Mutating a nanobody against a MoaD/ThiS family protein

The target is a MoaD/ThiS family protein from Thermodesulfobacteriota.

Target sequence: MKIRTHAPLDKIMGPAKELTFQTPIPLSDLLRFLMEETPELKPYAGFRPGDVQPYGLLVWRGGKLLTLSDVVNPMDELEMIPMVAGG

Starting nanobody, numbered sequentially along its chain: QVKLEESGGGLVQAGGSLRLSCAASGSTSRIIVMGWFRQAPGKEREFVADIRKYDGVTYYADSVKGRFTIYRDNYKNTVYLQMNSLKPEDTAVYYCNAETLGDGIQYWGQGTQVTVSS

Here is the predicted structure of the unmutated complex.
Amino acid sequence: MKIRTHAPLDKIMGPAKELTFQTPIPLSDLLRFLMEETPELKPYAGFRPGDVQPYGLLVWRGGKLLTLSDVVNPMDELEMIPMVAGG
Amino acid sequence: QVKLEESGGGLVQAGGSLRLSCAASGSTSRIIVMGWFRQAPGKEREFVADIRKYDGVTYYADSVKGRFTIYRDNYKNTVYLQMNSLKPEDTAVYYCNAETLGDGIQYWGQGTQVTVSS
Repeated sequence: MKIRTHAPLDKIMGPAKELTFQTPIPLSDLLRFLMEETPELKPYAGFRPGDVQPYGLLVWRGGKLLTLSDVVNPMDELEMIPMVAGG
Repeated sequence: QVKLEESGGGLVQAGGSLRLSCAASGSTSRIIVMGWFRQAPGKEREFVADIRKYDGVTYYADSVKGRFTIYRDNYKNTVYLQMNSLKPEDTAVYYCNAETLGDGIQYWGQGTQVTVSS
């Protein structure tokens, strides 16, 4: 899996991240893993049980906005964009 | 480094039950899936069941559905395999397995023998 990030996430987790895994997992599990590795992501990637979206992050796969329940695959390319509050 | 320690194997009569345990230690925060494989003498290792760490979704091989149940204790990083209605065909060494995210490494326990007598 390849993850591209946008500012300020590029300073928090780097401009790109490669992850290797074999078992498809929901986006929520990926974000929990990333937050455990890098707690500074929590204001962006955090969520509550039952949420459809994380608090401050948009995750794109191609032209599709993913939800927390969407399954991500080992070969996916994701783009992580911080949510802009009021512009 | 992840270490897996199985326990709970033994000798049981057909129709009986056993409960296997696998405790994970070391760098366990990266584990995304834990599960069980088994290998009978002269056969290839086969999948039995697994469970996802965060959402608890389970998957079973067809040969064990309805008889085996996998579940976990996240506080102890421990998974369990409850094996009911055991058959002689279930006789094998059962291996605990864990997959870590990021590097994709699979970790294996040393195995626990399950023997089901007729």

All structures and binding outcomes here are computed predictions, not measurements.

What happens when the starting nanobody takes S to N at position 29 and L to W at position 101? Predicted binding is reduced. In CDR3, L101 rests against target F21 and F33, while S29 in CDR1 only grazes target E36. The variant cannot be placed reliably. Tryptophan may be too bulky for this site, though the two mutations are not separated.

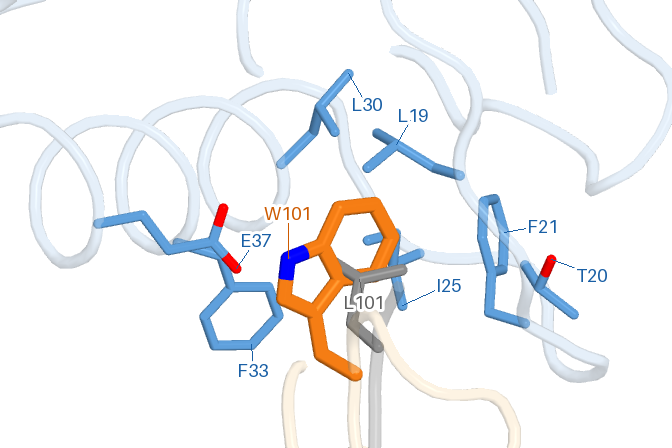
L to W at position 101 near target F21 and F33, with the old side chain gray, the new one orange and target residues blue. Only one of the repeated predictions is pictured each time, with dashes for its possible hydrogen bonds; some don't hold up in repeat predictions, and the text doesn't count them.

How does L to I at position 101 fare alone? Predicted binding is improved, and this variant becomes the current lead. Isoleucine keeps the contacts with target F21 and F33 and also reaches L19, suggesting that its branching suits this hydrophobic patch. Elsewhere, binder I32 now meets target F21, and binder Y54 meets target F33.

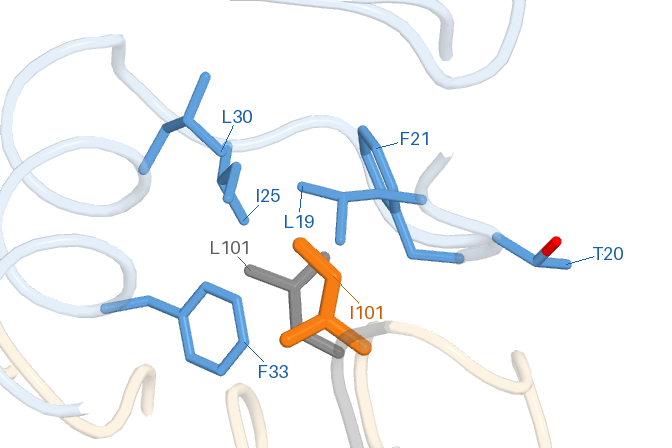
L to I at position 101, with target L19, F21 and F33.

What follows from R to E at position 52 and D to N at position 55, both in CDR2? The variant is predicted to bind far more weakly. In the current lead, R52 lies against target P26, and D55 sits near the similarly charged target D29. No dependable pose emerges for the variant. Asparagine removes one negative charge, but glutamate adds another in place of a positive one, which may be unfavorable near that aspartate.

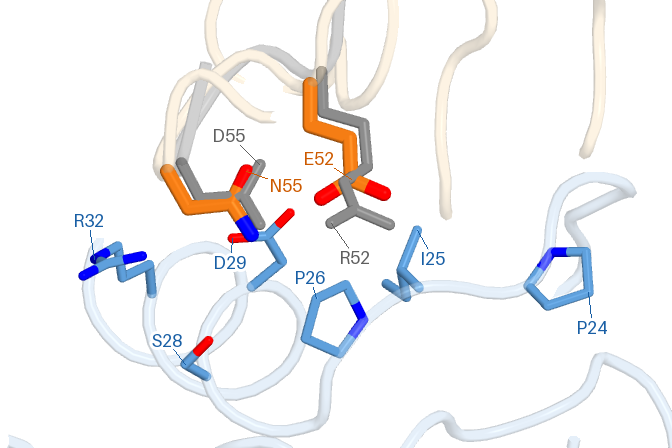
R to E at position 52 and D to N at position 55, near target P26, D29 and R32.

How do V to S at position 33 and R to K at position 52 compare with the current lead? The pair is far inferior by the score. Binder V33 normally touches target T23, and binder R52 touches target P26, but the new contacts are uncertain. Serine offers less nonpolar surface, and lysine keeps the charge without arginine's flat guanidinium group. Either difference could matter.

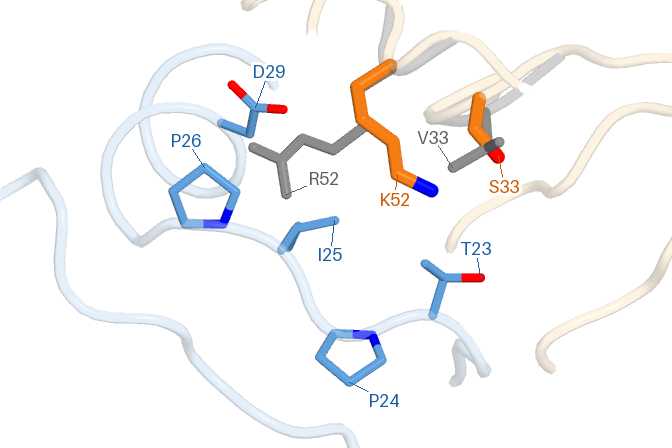
V to S at position 33 and R to K at position 52, overlaid on the earlier pose beside target T23 and P26.

What do T to S at position 100 and G to L at position 102 do in CDR3? They are predicted to impair binding. Like threonine, S100 only brushes target T20 and F21. Binder L102 keeps the backbone hydrogen bond to target T20 and adds packing against L19, while binder R52 trades contact with target P26 for a bond to the P24 backbone. These contacts do not explain the decline.

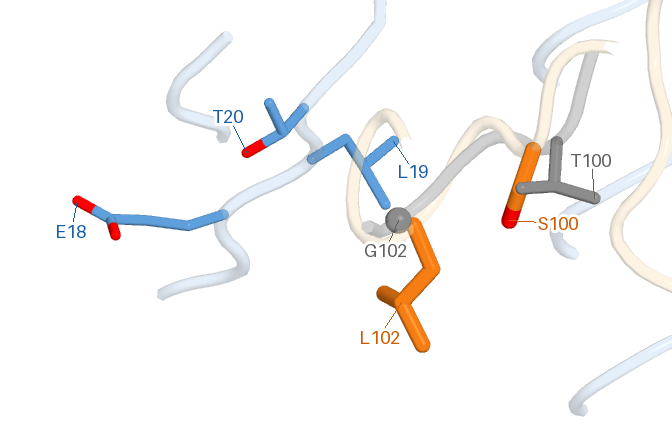
T to S at position 100 and G to L at position 102, beside target E18, L19 and T20.

What if D to P at position 55 accompanies I to L at position 101? Predicted binding is reduced. Proline removes the negative charge near target D29 but makes no lasting contact, and leucine gives up target L19. Packing of binder R52 on target P26 and binder Y54 on target F33 also disappears. Undoing the earlier isoleucine gain could account for the result, so proline's share is unclear.

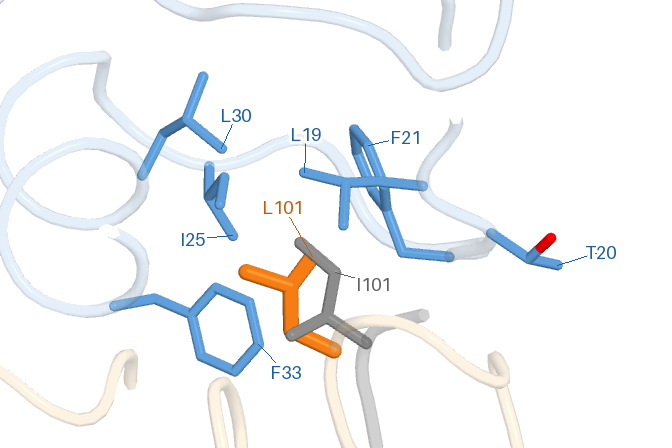
I to L at position 101, with target L19, F21 and F33.

How does the current lead respond to E to A at position 99 and I to H at position 101? Predicted binding is greatly reduced, and no reliable complex is modeled. Binder E99 hydrogen-bonds to target T23 and to the backbone of Q22 and T23, and alanine has no polar side chain to offer there. Histidine, meanwhile, brings a polar ring to a hydrophobic patch. Both plausibly contribute.

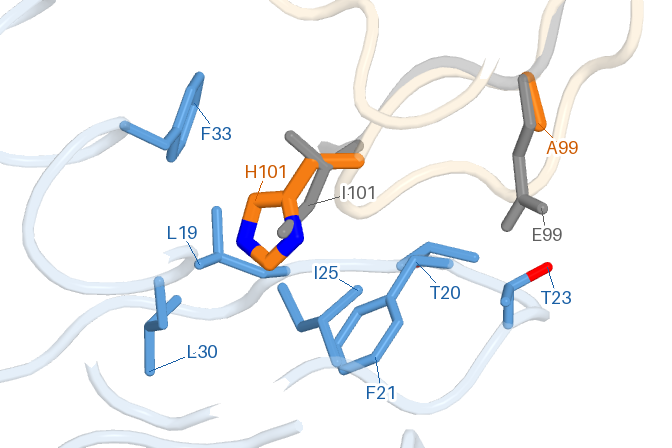
E to A at position 99 and I to H at position 101, overlaid on the earlier pose near target F21, T23 and F33.

What about E to L at position 99 with I to P at position 101? This variant is predicted to bind far more weakly, and its placement is uncertain. Leucine approaches glutamate's size but cannot make its side-chain hydrogen bonds around target T23. Proline restricts the backbone and might distort the neighboring stretch of CDR3 that pairs with target T20.

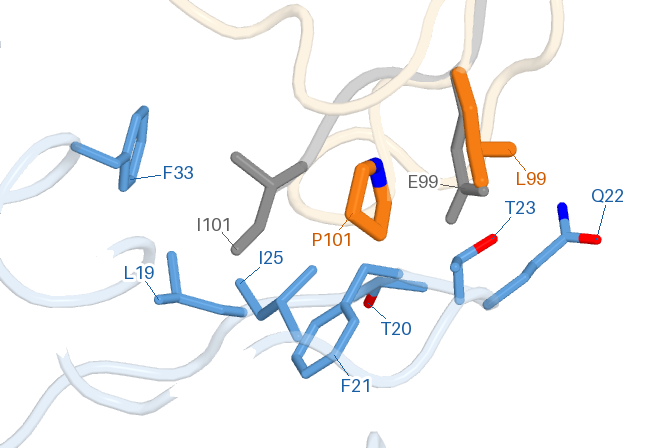
E to L at position 99 and I to P at position 101, overlaid on the earlier pose near target F21, Q22 and T23.

What is the effect of V to T at position 33 by itself? It is predicted to impair binding. Valine in CDR1 leans on target T23, and threonine keeps its shape while exchanging a methyl for a hydroxyl. The variant has no trustworthy pose, but this result and the earlier serine variant are both consistent with a preference for a nonpolar side chain here.

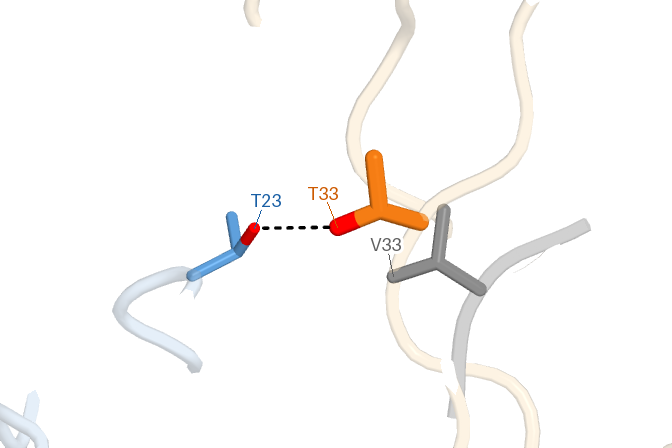
V to T at position 33, beside target T23.

Where does a variant with S to F at position 29 and G to L at position 102 stand? It is inferior to the current lead by the score. Serine hardly reaches the target, whereas phenylalanine lies against target F33, E36 and E37. Binder L102 again touches target L19 and keeps the backbone pairing with T20. The added contacts leave the loss unexplained, though both variants carrying L102 fall behind.

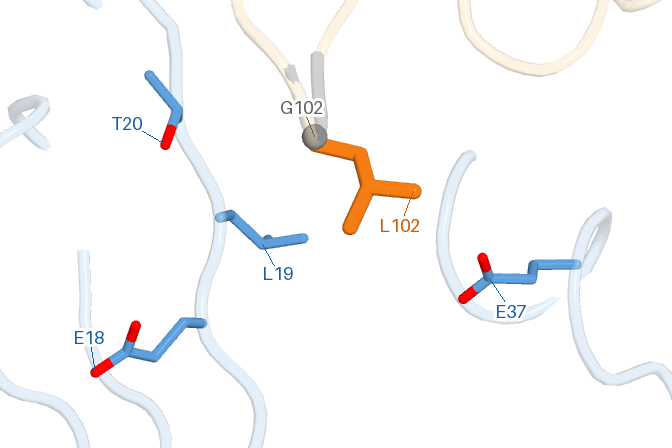
G to L at position 102, with target E18, L19 and T20.

What comes of R to K at position 52 with I to L at position 101? Predicted binding is sharply reduced. The current lead uses these positions to touch target P26 and the L19, F21 and F33 patch, but the variant cannot be positioned with confidence. It differs from the starting nanobody only by K52, and that design has a defined interface, which suggests that lysine is a poor substitute for this arginine.

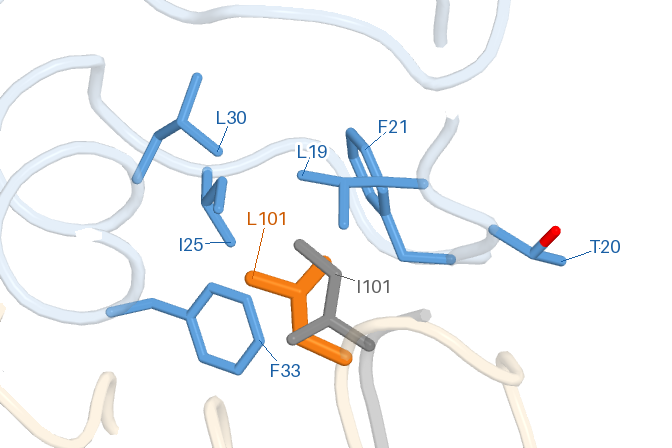
I to L at position 101, among target L19, F21, I25 and F33.

How do G to D at position 102 and G to H at position 104 affect the design? They are predicted to impair binding severely. Both glycines form backbone hydrogen bonds with target T20, and the backbone of binder G104 also bonds to target Q22. The variant's contacts cannot be assigned. Side chains may crowd this close approach or disfavor a loop shape that glycine allows.

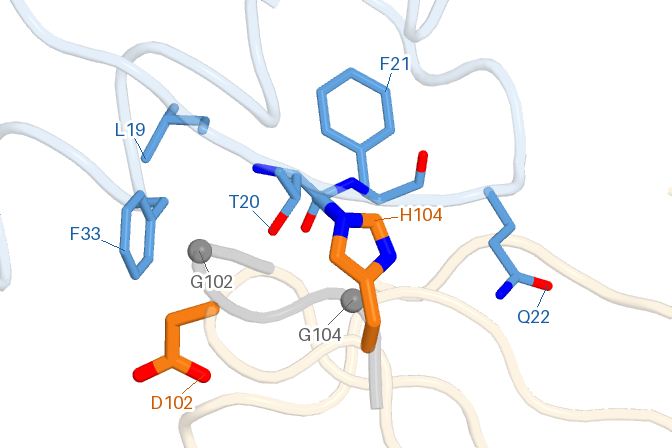
G to D at position 102 and G to H at position 104, near target L19, T20 and Q22.

What results from I to Y at position 32 and R to T at position 52? The variant is predicted to bind more tightly and becomes the current lead. Isoleucine touches only target F21, whereas tyrosine covers F21, T23 and I25 and hydrogen-bonds to the target backbone at Q22 and T23. Its ring and hydroxyl seem well matched to this partly nonpolar, partly polar surface.

Threonine exchanges packing on target P26 for a hydrogen bond to D29. Binder Y54 gains a backbone hydrogen bond with target D29, and binder D55 gains a hydrogen bond to target S28 and a salt bridge with target R32. Neither mutation can be credited alone.

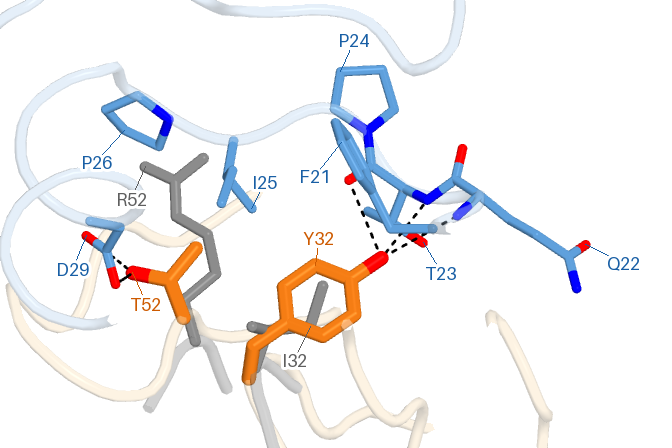
I to Y at position 32 and R to T at position 52, with target F21, T23, I25, P26 and D29.

What happens with Y to F at position 32 and Y to G at position 54? Predicted binding is greatly reduced, leaving no dependable pose. Phenylalanine lacks the hydroxyl that can bond to the target backbone at Q22 and T23. Glycine removes a side chain that lies across target D29, R32, F33 and E36 and hydrogen-bonds to E36. The pair probably weakens the hold on both the target's loop and its helix.

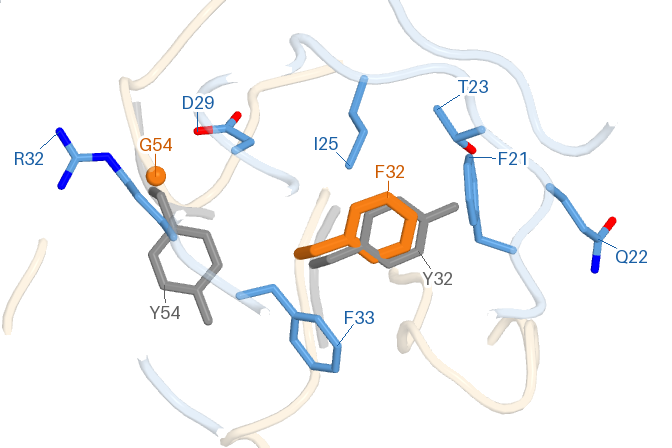
Y to F at position 32 and Y to G at position 54, near target Q22, T23, D29, R32 and F33.

How does K to R at position 53 fare alongside D to R at position 103? The variant is inferior by the score. Either residue at binder position 53 forms a salt bridge with target E36, and either at position 103 only skims target T20. Binder Q106 even gains a hydrogen bond to target Q22, so the contacts offer no clear cause.

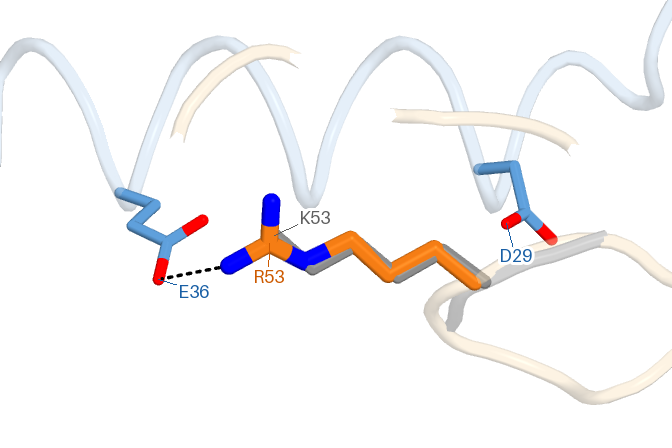
K to R at position 53, with target D29 and E36.

What do D to N at position 50 and V to Y at position 57 bring to CDR2? Predicted binding is improved, and both pass into the current lead. Position 50 still has only a glancing contact with target T23, tyrosine rests on target P26 as valine does, and binder Q106 gains a hydrogen bond to target Q22. Aromatic rings often sit well against proline, and shedding a negative charge may help near an acidic helix, but both explanations are inferences.

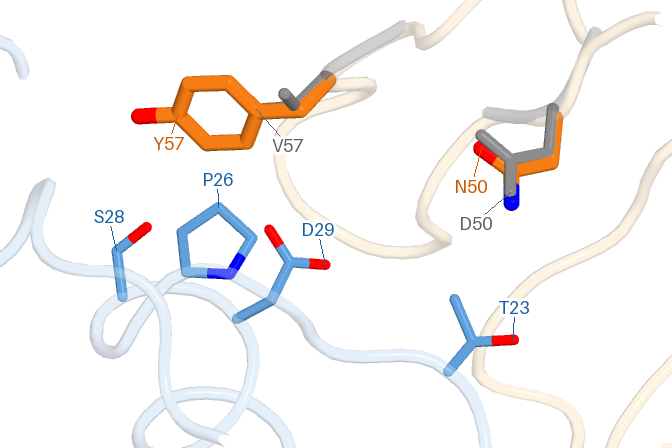
D to N at position 50 and V to Y at position 57, near target T23 and P26.

What if the current lead now takes T to R at position 52 and I to L at position 101? This variant is superior by the score and takes over as the current lead. Arginine replaces threonine's hydrogen bond to target D29 with a salt bridge and also lies against P26. Leucine now reaches target L19 as well as F21 and F33, matching isoleucine.

The backbone hydrogen bond involving binder Y54 shifts from target D29 to R32, while binder V33 loses target T23 and binder D55 loses its bond to target S28. The salt bridge may drive the gain, but the mutations are not tested separately in this setting.

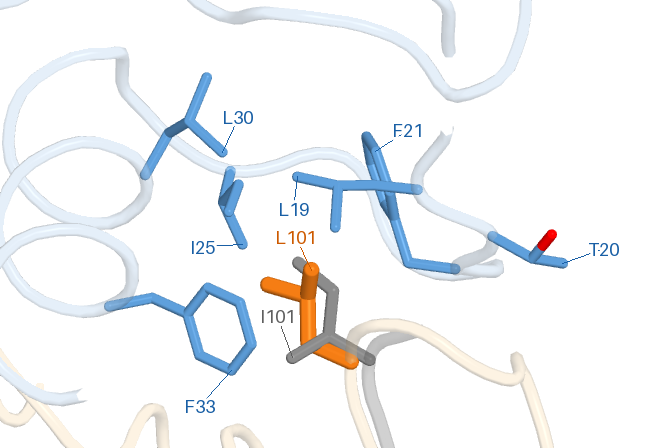
I to L at position 101, beside target L19, F21 and F33.

That variant is the best design overall, with a confidently modeled interface and predicted binding far tighter than at the start. Positions 52 and 101 are back to their original residues, leaving I to Y at position 32, D to N at position 50 and V to Y at position 57.

Final sequence: QVKLEESGGGLVQAGGSLRLSCAASGSTSRIYVMGWFRQAPGKEREFVANIRKYDGYTYYADSVKGRFTIYRDNYKNTVYLQMNSLKPEDTAVYYCNAETLGDGIQYWGQGTQVTVSS

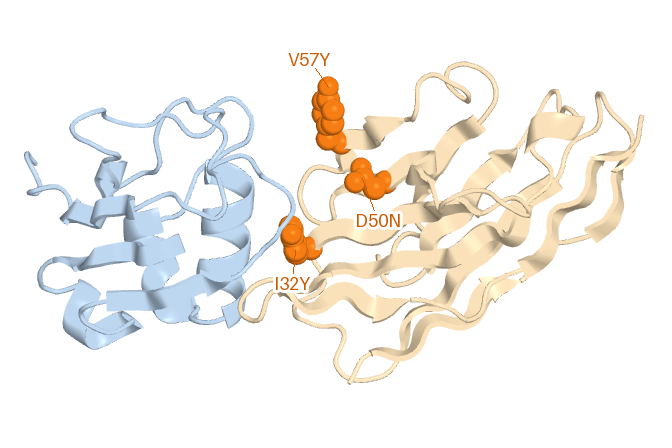
The final complex, with the target pale blue, the binder pale orange and side chains that differ from the start as orange spheres.

Against the target's strand and loop, the predictions favor hydrophobic packing framed by hydrogen bonds. Binder position 101 suits leucine or isoleucine, ideally reaching target L19 along with F21 and the helix residue F33. Tyrosine at position 32 supplies both a ring and bonds to the target backbone. Binder E99 and Q106 provide polar partners for target T23 and Q22, and glycines at 102 and 104 pair with the backbone of target T20.

Along the target's helix, the predictions favor tyrosine at binder position 54 amid positive charges, with binder R30, R52 and K53 meeting target E37, D29 and E36, respectively. Binder N50 and Y57 are favored as a pair.

They disfavor threonine for valine at position 33 and lysine at 52. Paired mutations also caution against glutamate at 52, nonpolar residues at 99, tryptophan, histidine or proline at 101, and replacing the tyrosines at 32 and 54 or the glycines at 102 and 104. Extra contacts alone do not ensure better predicted binding.